Engineer: The target is the major globin subunit A2 of the extracellular giant hemoglobin from Oligobrachia mashikoi. The site is a mostly helical surface where nonpolar patches lie among several arginines.

Target sequence: DCTSLNRLLVKRQWAEAYGEGTNRELLGNRIWEDLFANMPDARGLFSRVNGNDIDSSEFQAHSLRVLGGLDMCVASLDDVPVLNALLARLNSQHDSRGIPAAGYPAFVASAISAVRATVGARSFDNDAWNSCMNQIVSGISG

Starting minibinder, 63 residues: DESDSDLEEIIAIMKAYFKDNPNFTNEDLLRAFFILFDFDADEDEFEKSLSDPDFIKELRRLI

Structure prediction before any mutation:
């Protein structure tokens, strides 16, 4: 489960991947390259933001919004009322997009893989990341 | 469009998010607003909004 210790570990490693001075575009690119390699049909879900060209202005802006949304969720893990309000808004935004149920765990796997690649595997806590990302994405998927 | 209660909720989420980072950049502020508002601006539209000092000043006043 996403316990207090797991939230601390996730927040620490997330800051190393996303925080001040990091290459957020590269972090995002690692997510999408992994996701589209493992679930090629997912690319069609991003036609609105030009998912066929990850390097496009439209998709990069989308990528940064996804990372920013994750940052808000991670920052709110210790504040249940705020996290719940945030997840409800994100769920409402995603509800109409027709994302297959398998897309959410695939995204979780790709996001975890991208963070691990960015911060290094040596100290990476897979159980903490899986538990906390599943909490976040379950709230978004509804 | 968003109701007054929706805007109040968005502002409350932003206040909580930025509480522990009082030195947040205008870019961070604007992106959080766009995320919560579900606004699909490309990079050019984002930069245009970022370069609007009256808009940024109003966002900072609200949080």
């Amino acid at each position: 489960d996403c316990t207090s210790l797991n939230r601390l570990l996730v927040k620490r490693q997330w800051a190393e991947a996303y925080g001040e001075g990091t290459n957020r575009e590269l972090l995002g690119n690692r997510i999408w390259e992994d996701l589209f390699a493992n679930m090629p049909d997912a690319r069609g879900l991003f036609s609105r933001v030009n998912g066929n060209d990850i390097d496009s202005s439209e998709f990069q802006a989308h990528s940064l919004r996804v990372l920013g949304g994750l940052d808000m969720c991670v920052a709110s893990l210790d504040d249940v009322p705020v996290l719940n309000a945030l997840l409800a808004r994100l769920n409402s935004q995603h509800d109409s997009r027709g994302i297959p149920a398998a897309g959410y765990p695939a995204f979780v796997a790709s996001a975890i893989s991208a963070v691990r690649a960015t911060v290094g595997a040596r100290s990476f806590d897979n159980d903490a990341w899986n538990s906390c990302m599943n909490q976040i994405v379950s709230g978004i998927s509804g | 469009d968003e109701s007054d209660s929706d805007l109040e909720e968005i502002i409350a989420i932003m206040k909580a998010y930025f509480k522990d980072n009082p030195n947040f950049t205008n870019e961070d502020l604007l992106r959080a607003f766009f995320i919560l508002f579900d606004f699909d601006a490309d990079e050019d539209e984002f930069e245009k909004s970022l370069s609007d000092p009256d808009f940024i000043k109003e966002l900072r006043r609200l949080i």

Analyst: Every structure and outcome here is a computed prediction, plausible but unconfirmed by measurement. The binder's first helix lies against target V82, A85, L86 and R89, and its second covers target G68 and M72. An acidic loop then faces target R48, R65 and R97, and the third helix begins beside target S57.

Engineer: Each step is compared with the best design so far, the reference. What does E to M at position 43 do?

Analyst: It probably ranks lower, so the reference stays. At the start of the third helix, methionine removes a negative charge near target E25 and touches A61, but gives up the backbone hydrogen bond and packing with target S57. That may be a poor trade.

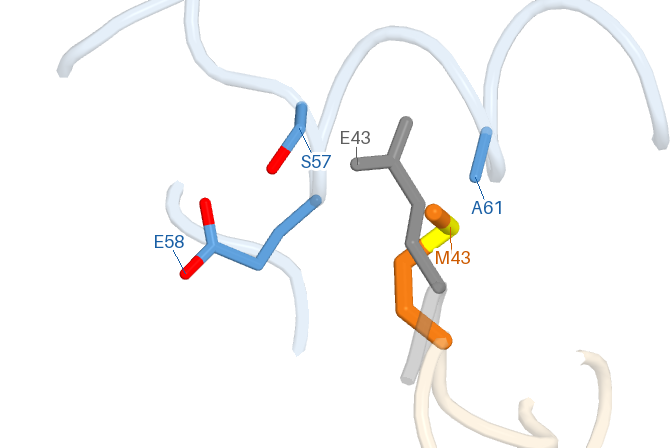
E to M at position 43 near target S57, E58 and A61, with the old binder overlaid on the new pose, the old side chain gray, the new orange and target residues blue. Only one of the repeated predictions is pictured each time, with dashes for its possible hydrogen bonds; some don't hold up in repeat predictions, and the text doesn't count them.

Engineer: And D to S at position 42, in the loop?

Analyst: The replacement is predicted to be harmless, without a gain, and is not kept. Aspartate rests against target E58, while serine has no lasting partner, so that contact seems dispensable in this design.

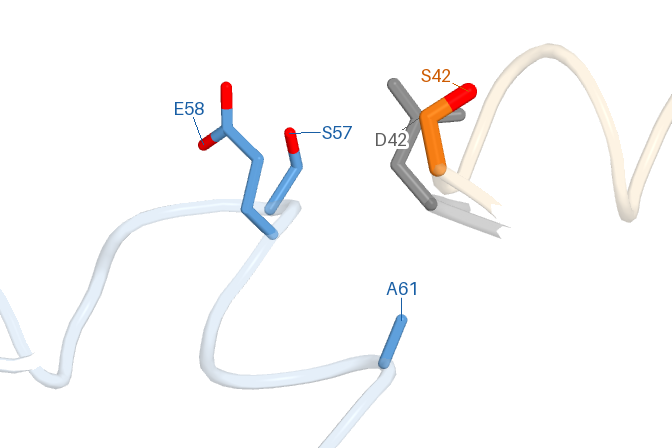
D to S at position 42, with target S57, E58 and A61.

Engineer: What about I to E at position 13, in the first helix?

Analyst: It ranks far lower. Isoleucine sits against target A85 and L86, whereas with glutamate the binder cannot be placed reliably at all. The likely cause is the cost of burying a charge against nonpolar side chains.

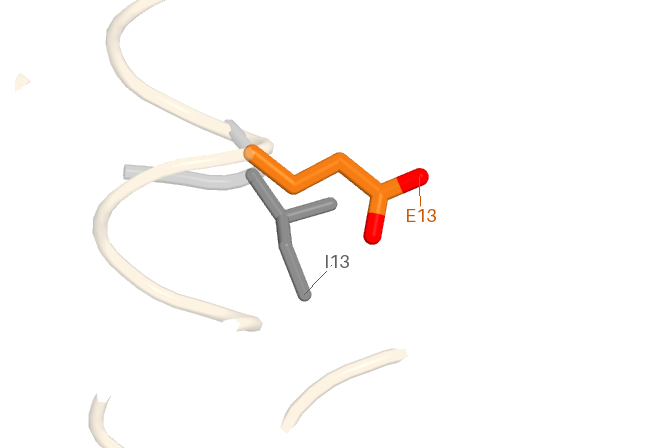
I to E at position 13, with the old binder overlaid on the new pose.

Engineer: Back in the loop, how does D to T at position 40 fare?

Analyst: Predicted affinity is about the same, and aspartate stays. Its salt bridges to target R48 and R65 give way to threonine's glancing contact with R65. The contacts do not explain why that costs so little.

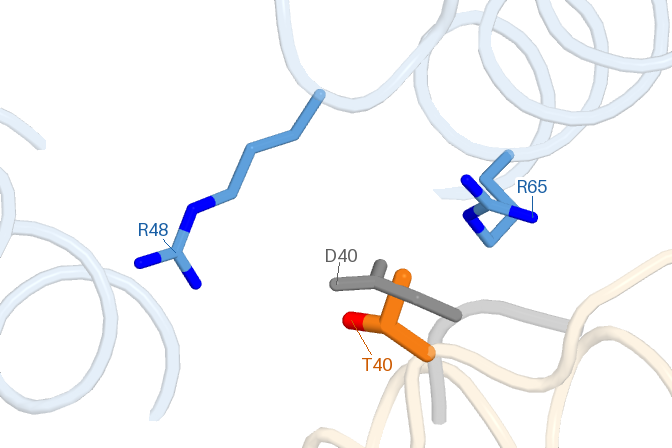
D to T at position 40, beside target R48 and R65.

Engineer: Suppose we combine F to Y at position 33, D to E at position 40 and D to A at position 54.

Analyst: The ranking hardly moves, and none is kept. Binder E40 bridges to target R48, adds a backbone hydrogen bond there and touches R97, but lacks the salt bridge to R65. Positions 33 and 54, in the second and fourth helices, make no persistent target contact before or after.

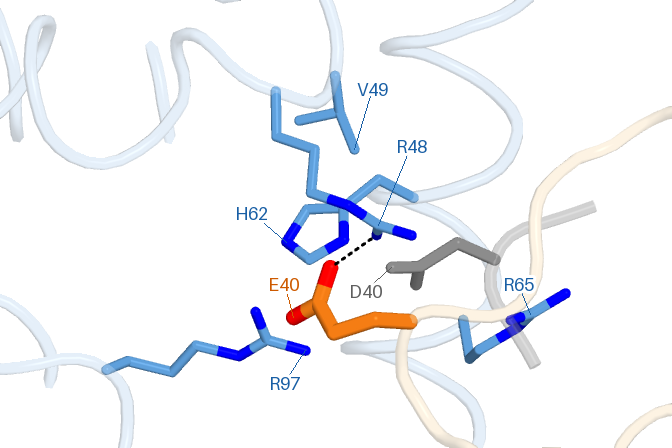
D to E at position 40, among target R48, V49, H62, R65 and R97.

Engineer: What comes of R to W at position 31, in the second helix?

Analyst: The modelled interaction gets much weaker. Tryptophan removes a positive charge near target R24, keeps contact with L64 and reaches G68. However, binder D28 and E9 lose their salt bridges to target R24 and R89, suggesting that the bulky ring disturbs how the helices sit.

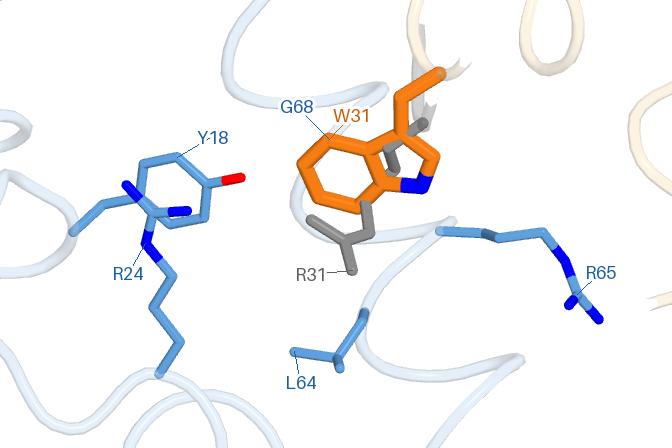
R to W at position 31, with target R24, L64, R65 and G68.

Engineer: And D to E at position 40 by itself?

Analyst: It ranks higher and becomes the reference. Aspartate bridges to target R48 and R65; glutamate lies against both and bridges to R48 and R97. Its extra methylene plausibly gives better reach within this arginine cluster, though it is unclear why the earlier combination shows no gain.

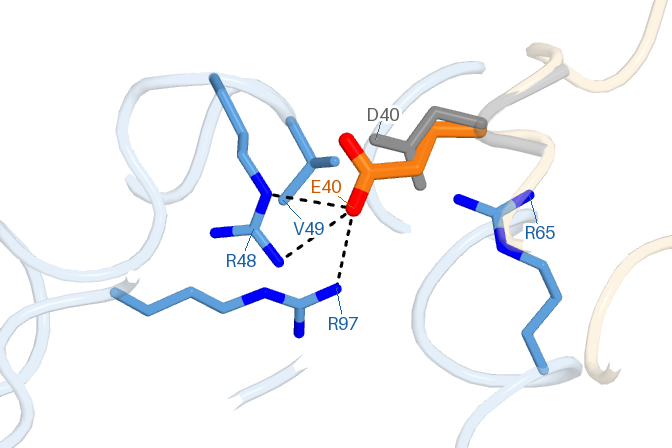
D to E at position 40, with target R48, V49, R65 and R97.

Engineer: The next step has D to E at position 6, D to G at position 38 and A to P at position 41.

Analyst: Together they are predicted to be harmful. In the first helix, E6 retains the salt bridge to target R89, and in the loop, P41 retains the backbone hydrogen bond to target R65. Nearby, glycine loses the bridge to target R97 and most contact with Q93. That loss is a suspect, but this step cannot isolate it.

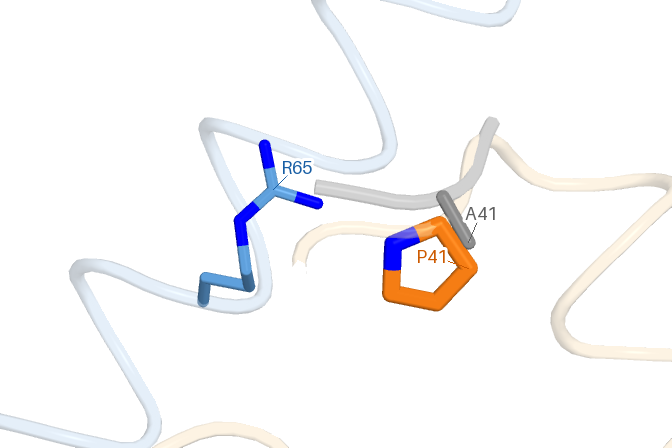
A to P at position 41, beside target R65.

Engineer: What does D to S at position 42 do on this reference?

Analyst: This time predicted affinity is lower. Aspartate leans on target S57 and E58, while serine only grazes A61, and binder E43 loses its backbone hydrogen bond to S57. With E40 present, the loop seems to depend more on D42.

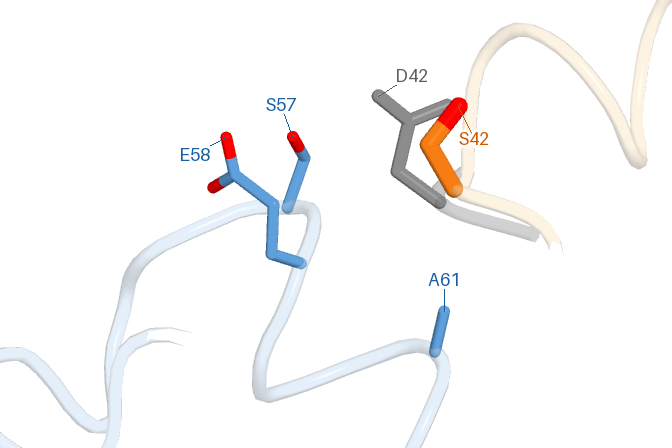
D to S at position 42, near target S57, E58 and A61.

Engineer: How about N to R at position 21, D to E at position 28 and D to G at position 38?

Analyst: That set ranks far lower. In the loop after the first helix, R21 gains a salt bridge to target D71 where asparagine has no stable contact, and E28 preserves the second helix's bridge to target R24. Glycine again gives up target R97 and most of Q93. It may also loosen its loop, although the blame could be shared.

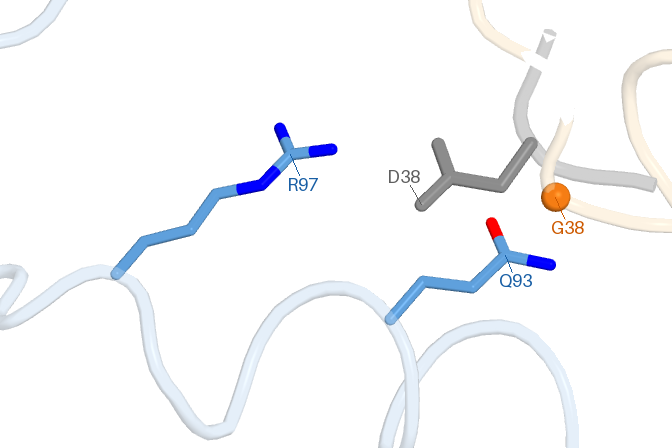
D to G at position 38, with target Q93 and R97.

Engineer: In the second helix, what about L to M at position 36?

Analyst: The modelled interaction gets weaker. Methionine still meets target M72 and adds packing against L86 and R89, but the backbone hydrogen bond to R89 disappears, as does binder D6's salt bridge to it. Leucine's shape may simply fit better despite touching less.

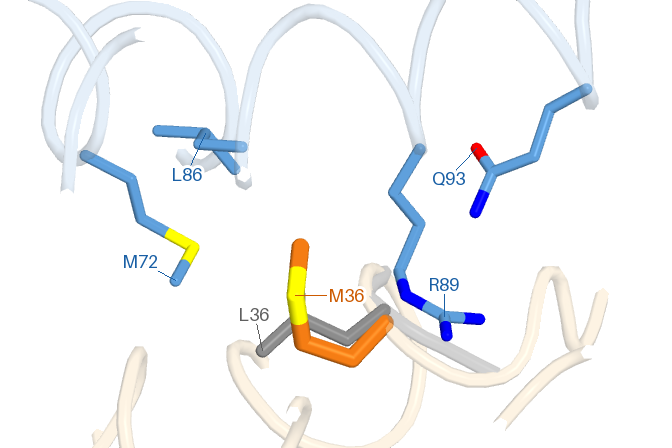
L to M at position 36, among target M72, L86, R89 and Q93.

Engineer: And E to D at position 43?

Analyst: Predicted affinity is much lower. Aspartate still touches target S57, but loses the backbone hydrogen bond to it and the contact with A61. Since the charge is unchanged, the shorter side chain is the likely problem.

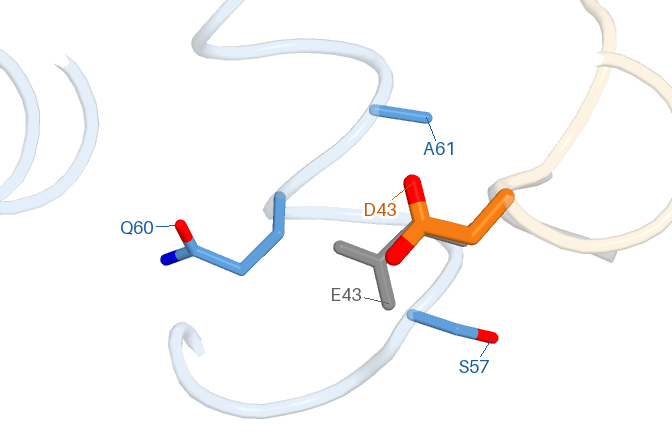
E to D at position 43, near target S57, Q60 and A61.

Engineer: Take D to Q at position 20, F to V at position 34 and E to M at position 43 together.

Analyst: They rank slightly higher, and all three enter the reference. Q20, in the first helix, rests on target A75 and hydrogen bonds to its backbone, while V34, in the second, meets target R65. Neither predecessor has a consistent contact. M43 now holds target S57 through backbone hydrogen bonding and lies along Q60, A61 and L64. Methionine alone probably ranks lower on the starting design, so the credit belongs to the combination.

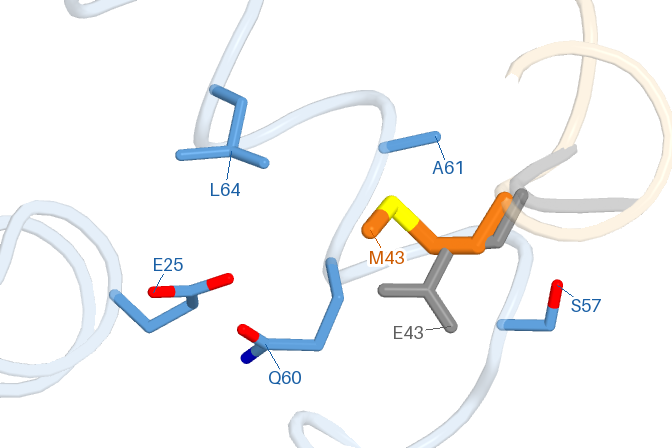
E to M at position 43, with target E25, S57, Q60, A61 and L64.

Engineer: What follows from D to Q at position 6, E to Q at position 9 and M to H at position 43?

Analyst: The combination is predicted to be very harmful. In the first helix, Q6 touches target R89 without the former salt bridge, and Q9 keeps the contact with target A85. Histidine only brushes target S57 and A61, losing methionine's broad packing. Either loss could contribute.

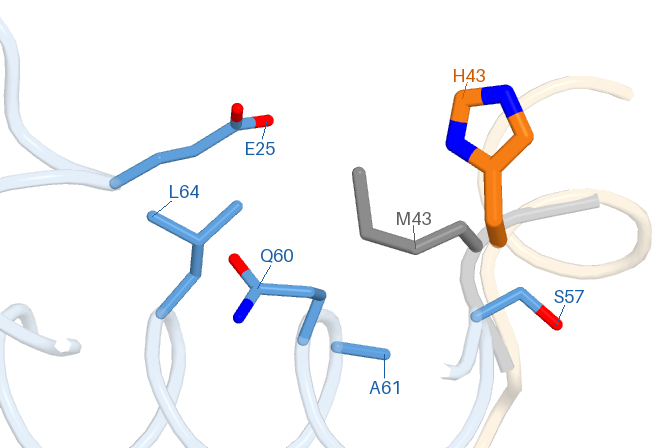
M to H at position 43, with target E25, S57, Q60, A61 and L64.

Engineer: And D to E at position 6 alone?

Analyst: It ranks about level, so D6 stays. Both acids lie against target R89 and form a salt bridge with it, which suggests that either length serves.

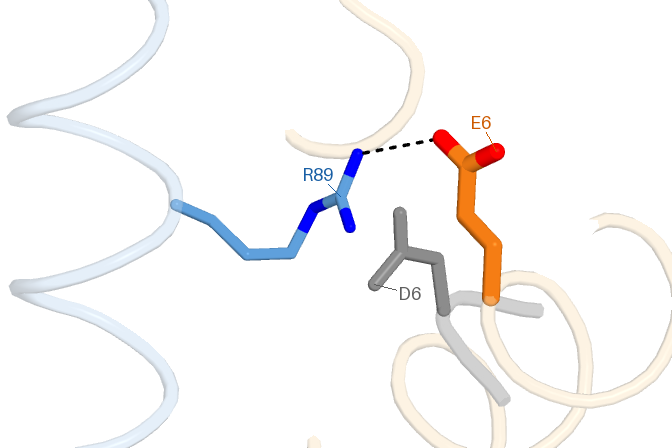
D to E at position 6, beside target R89.

Engineer: How does M to N at position 43 compare?

Analyst: It ranks lower. Asparagine keeps a backbone hydrogen bond to target S57 and contact with A61, but no longer covers Q60 or L64. It appears too short to span that stretch of helix.

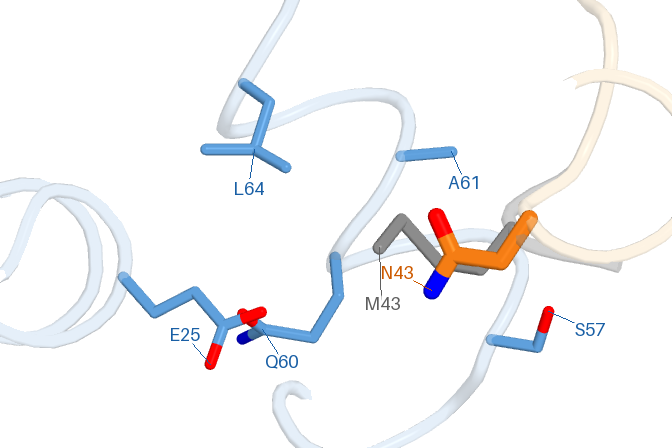
M to N at position 43, near target E25, S57, Q60, A61 and L64.

Engineer: What about A to P at position 41 alone?

Analyst: It is predicted to be slightly helpful and is carried forward. Both residues make a backbone hydrogen bond to target R65, so no new contact explains the gain. Proline may steady the loop by restricting its backbone.

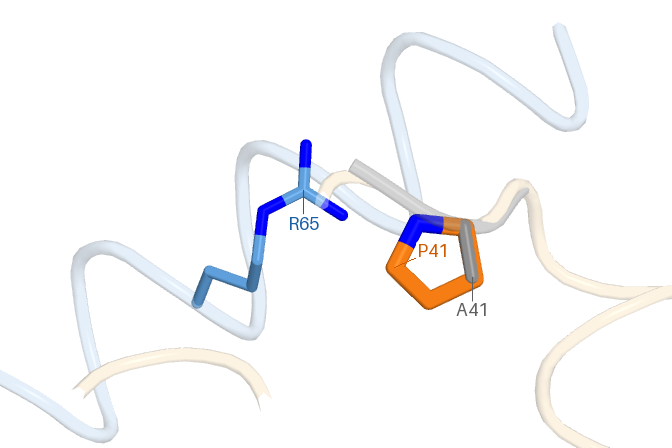
A to P at position 41, next to target R65.

Engineer: Which design comes out best overall?

Analyst: The one carrying Q20, V34, E40, P41 and M43. It ranks far higher than the start, and its interface is predicted with confidence.

Final sequence: DESDSDLEEIIAIMKAYFKQNPNFTNEDLLRAFVILFDFEPDMDEFEKSLSDPDFIKELRRLI

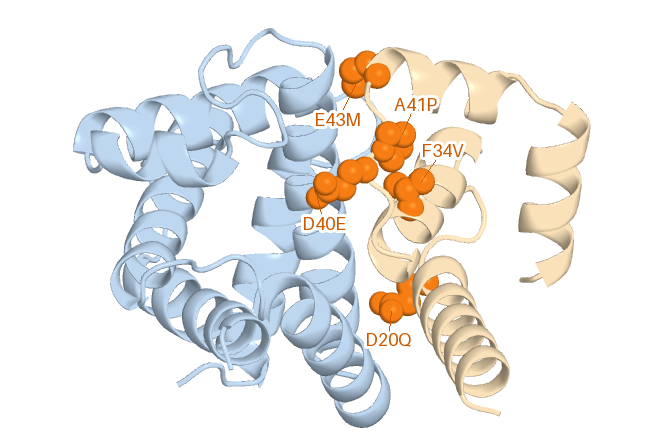
The whole final complex, with the target pale blue, the binder pale orange and side chains that differ from the start as orange spheres.

Engineer: So what does this target want from a binder?

Analyst: The predictions favor a nonpolar center with acids around it. Binder I13 covers target A85 and L86, while binder Y17, I35 and L36 gather around target M72, although Y17 and I35 are never varied. Acids at binder positions 6, 9, 28, 38 and 40 pair with the target's arginines.

In the loop, the predictions prefer glutamate at 40, aspartate at 42 once that glutamate is present and, slightly, proline at 41. Position 43 seems to suit a long, flexible side chain that preserves the backbone hydrogen bond to target S57, with methionine favored only in the company of Q20 and V34.

They argue against glutamate at 13, tryptophan at 31, methionine at 36 and short polar residues at 43. Glycine at 38 is probably also best avoided: it is never tried alone, but both combinations containing it rank lower, and its companions E6 and P41 are individually predicted to be harmless or slightly helpful on a later reference.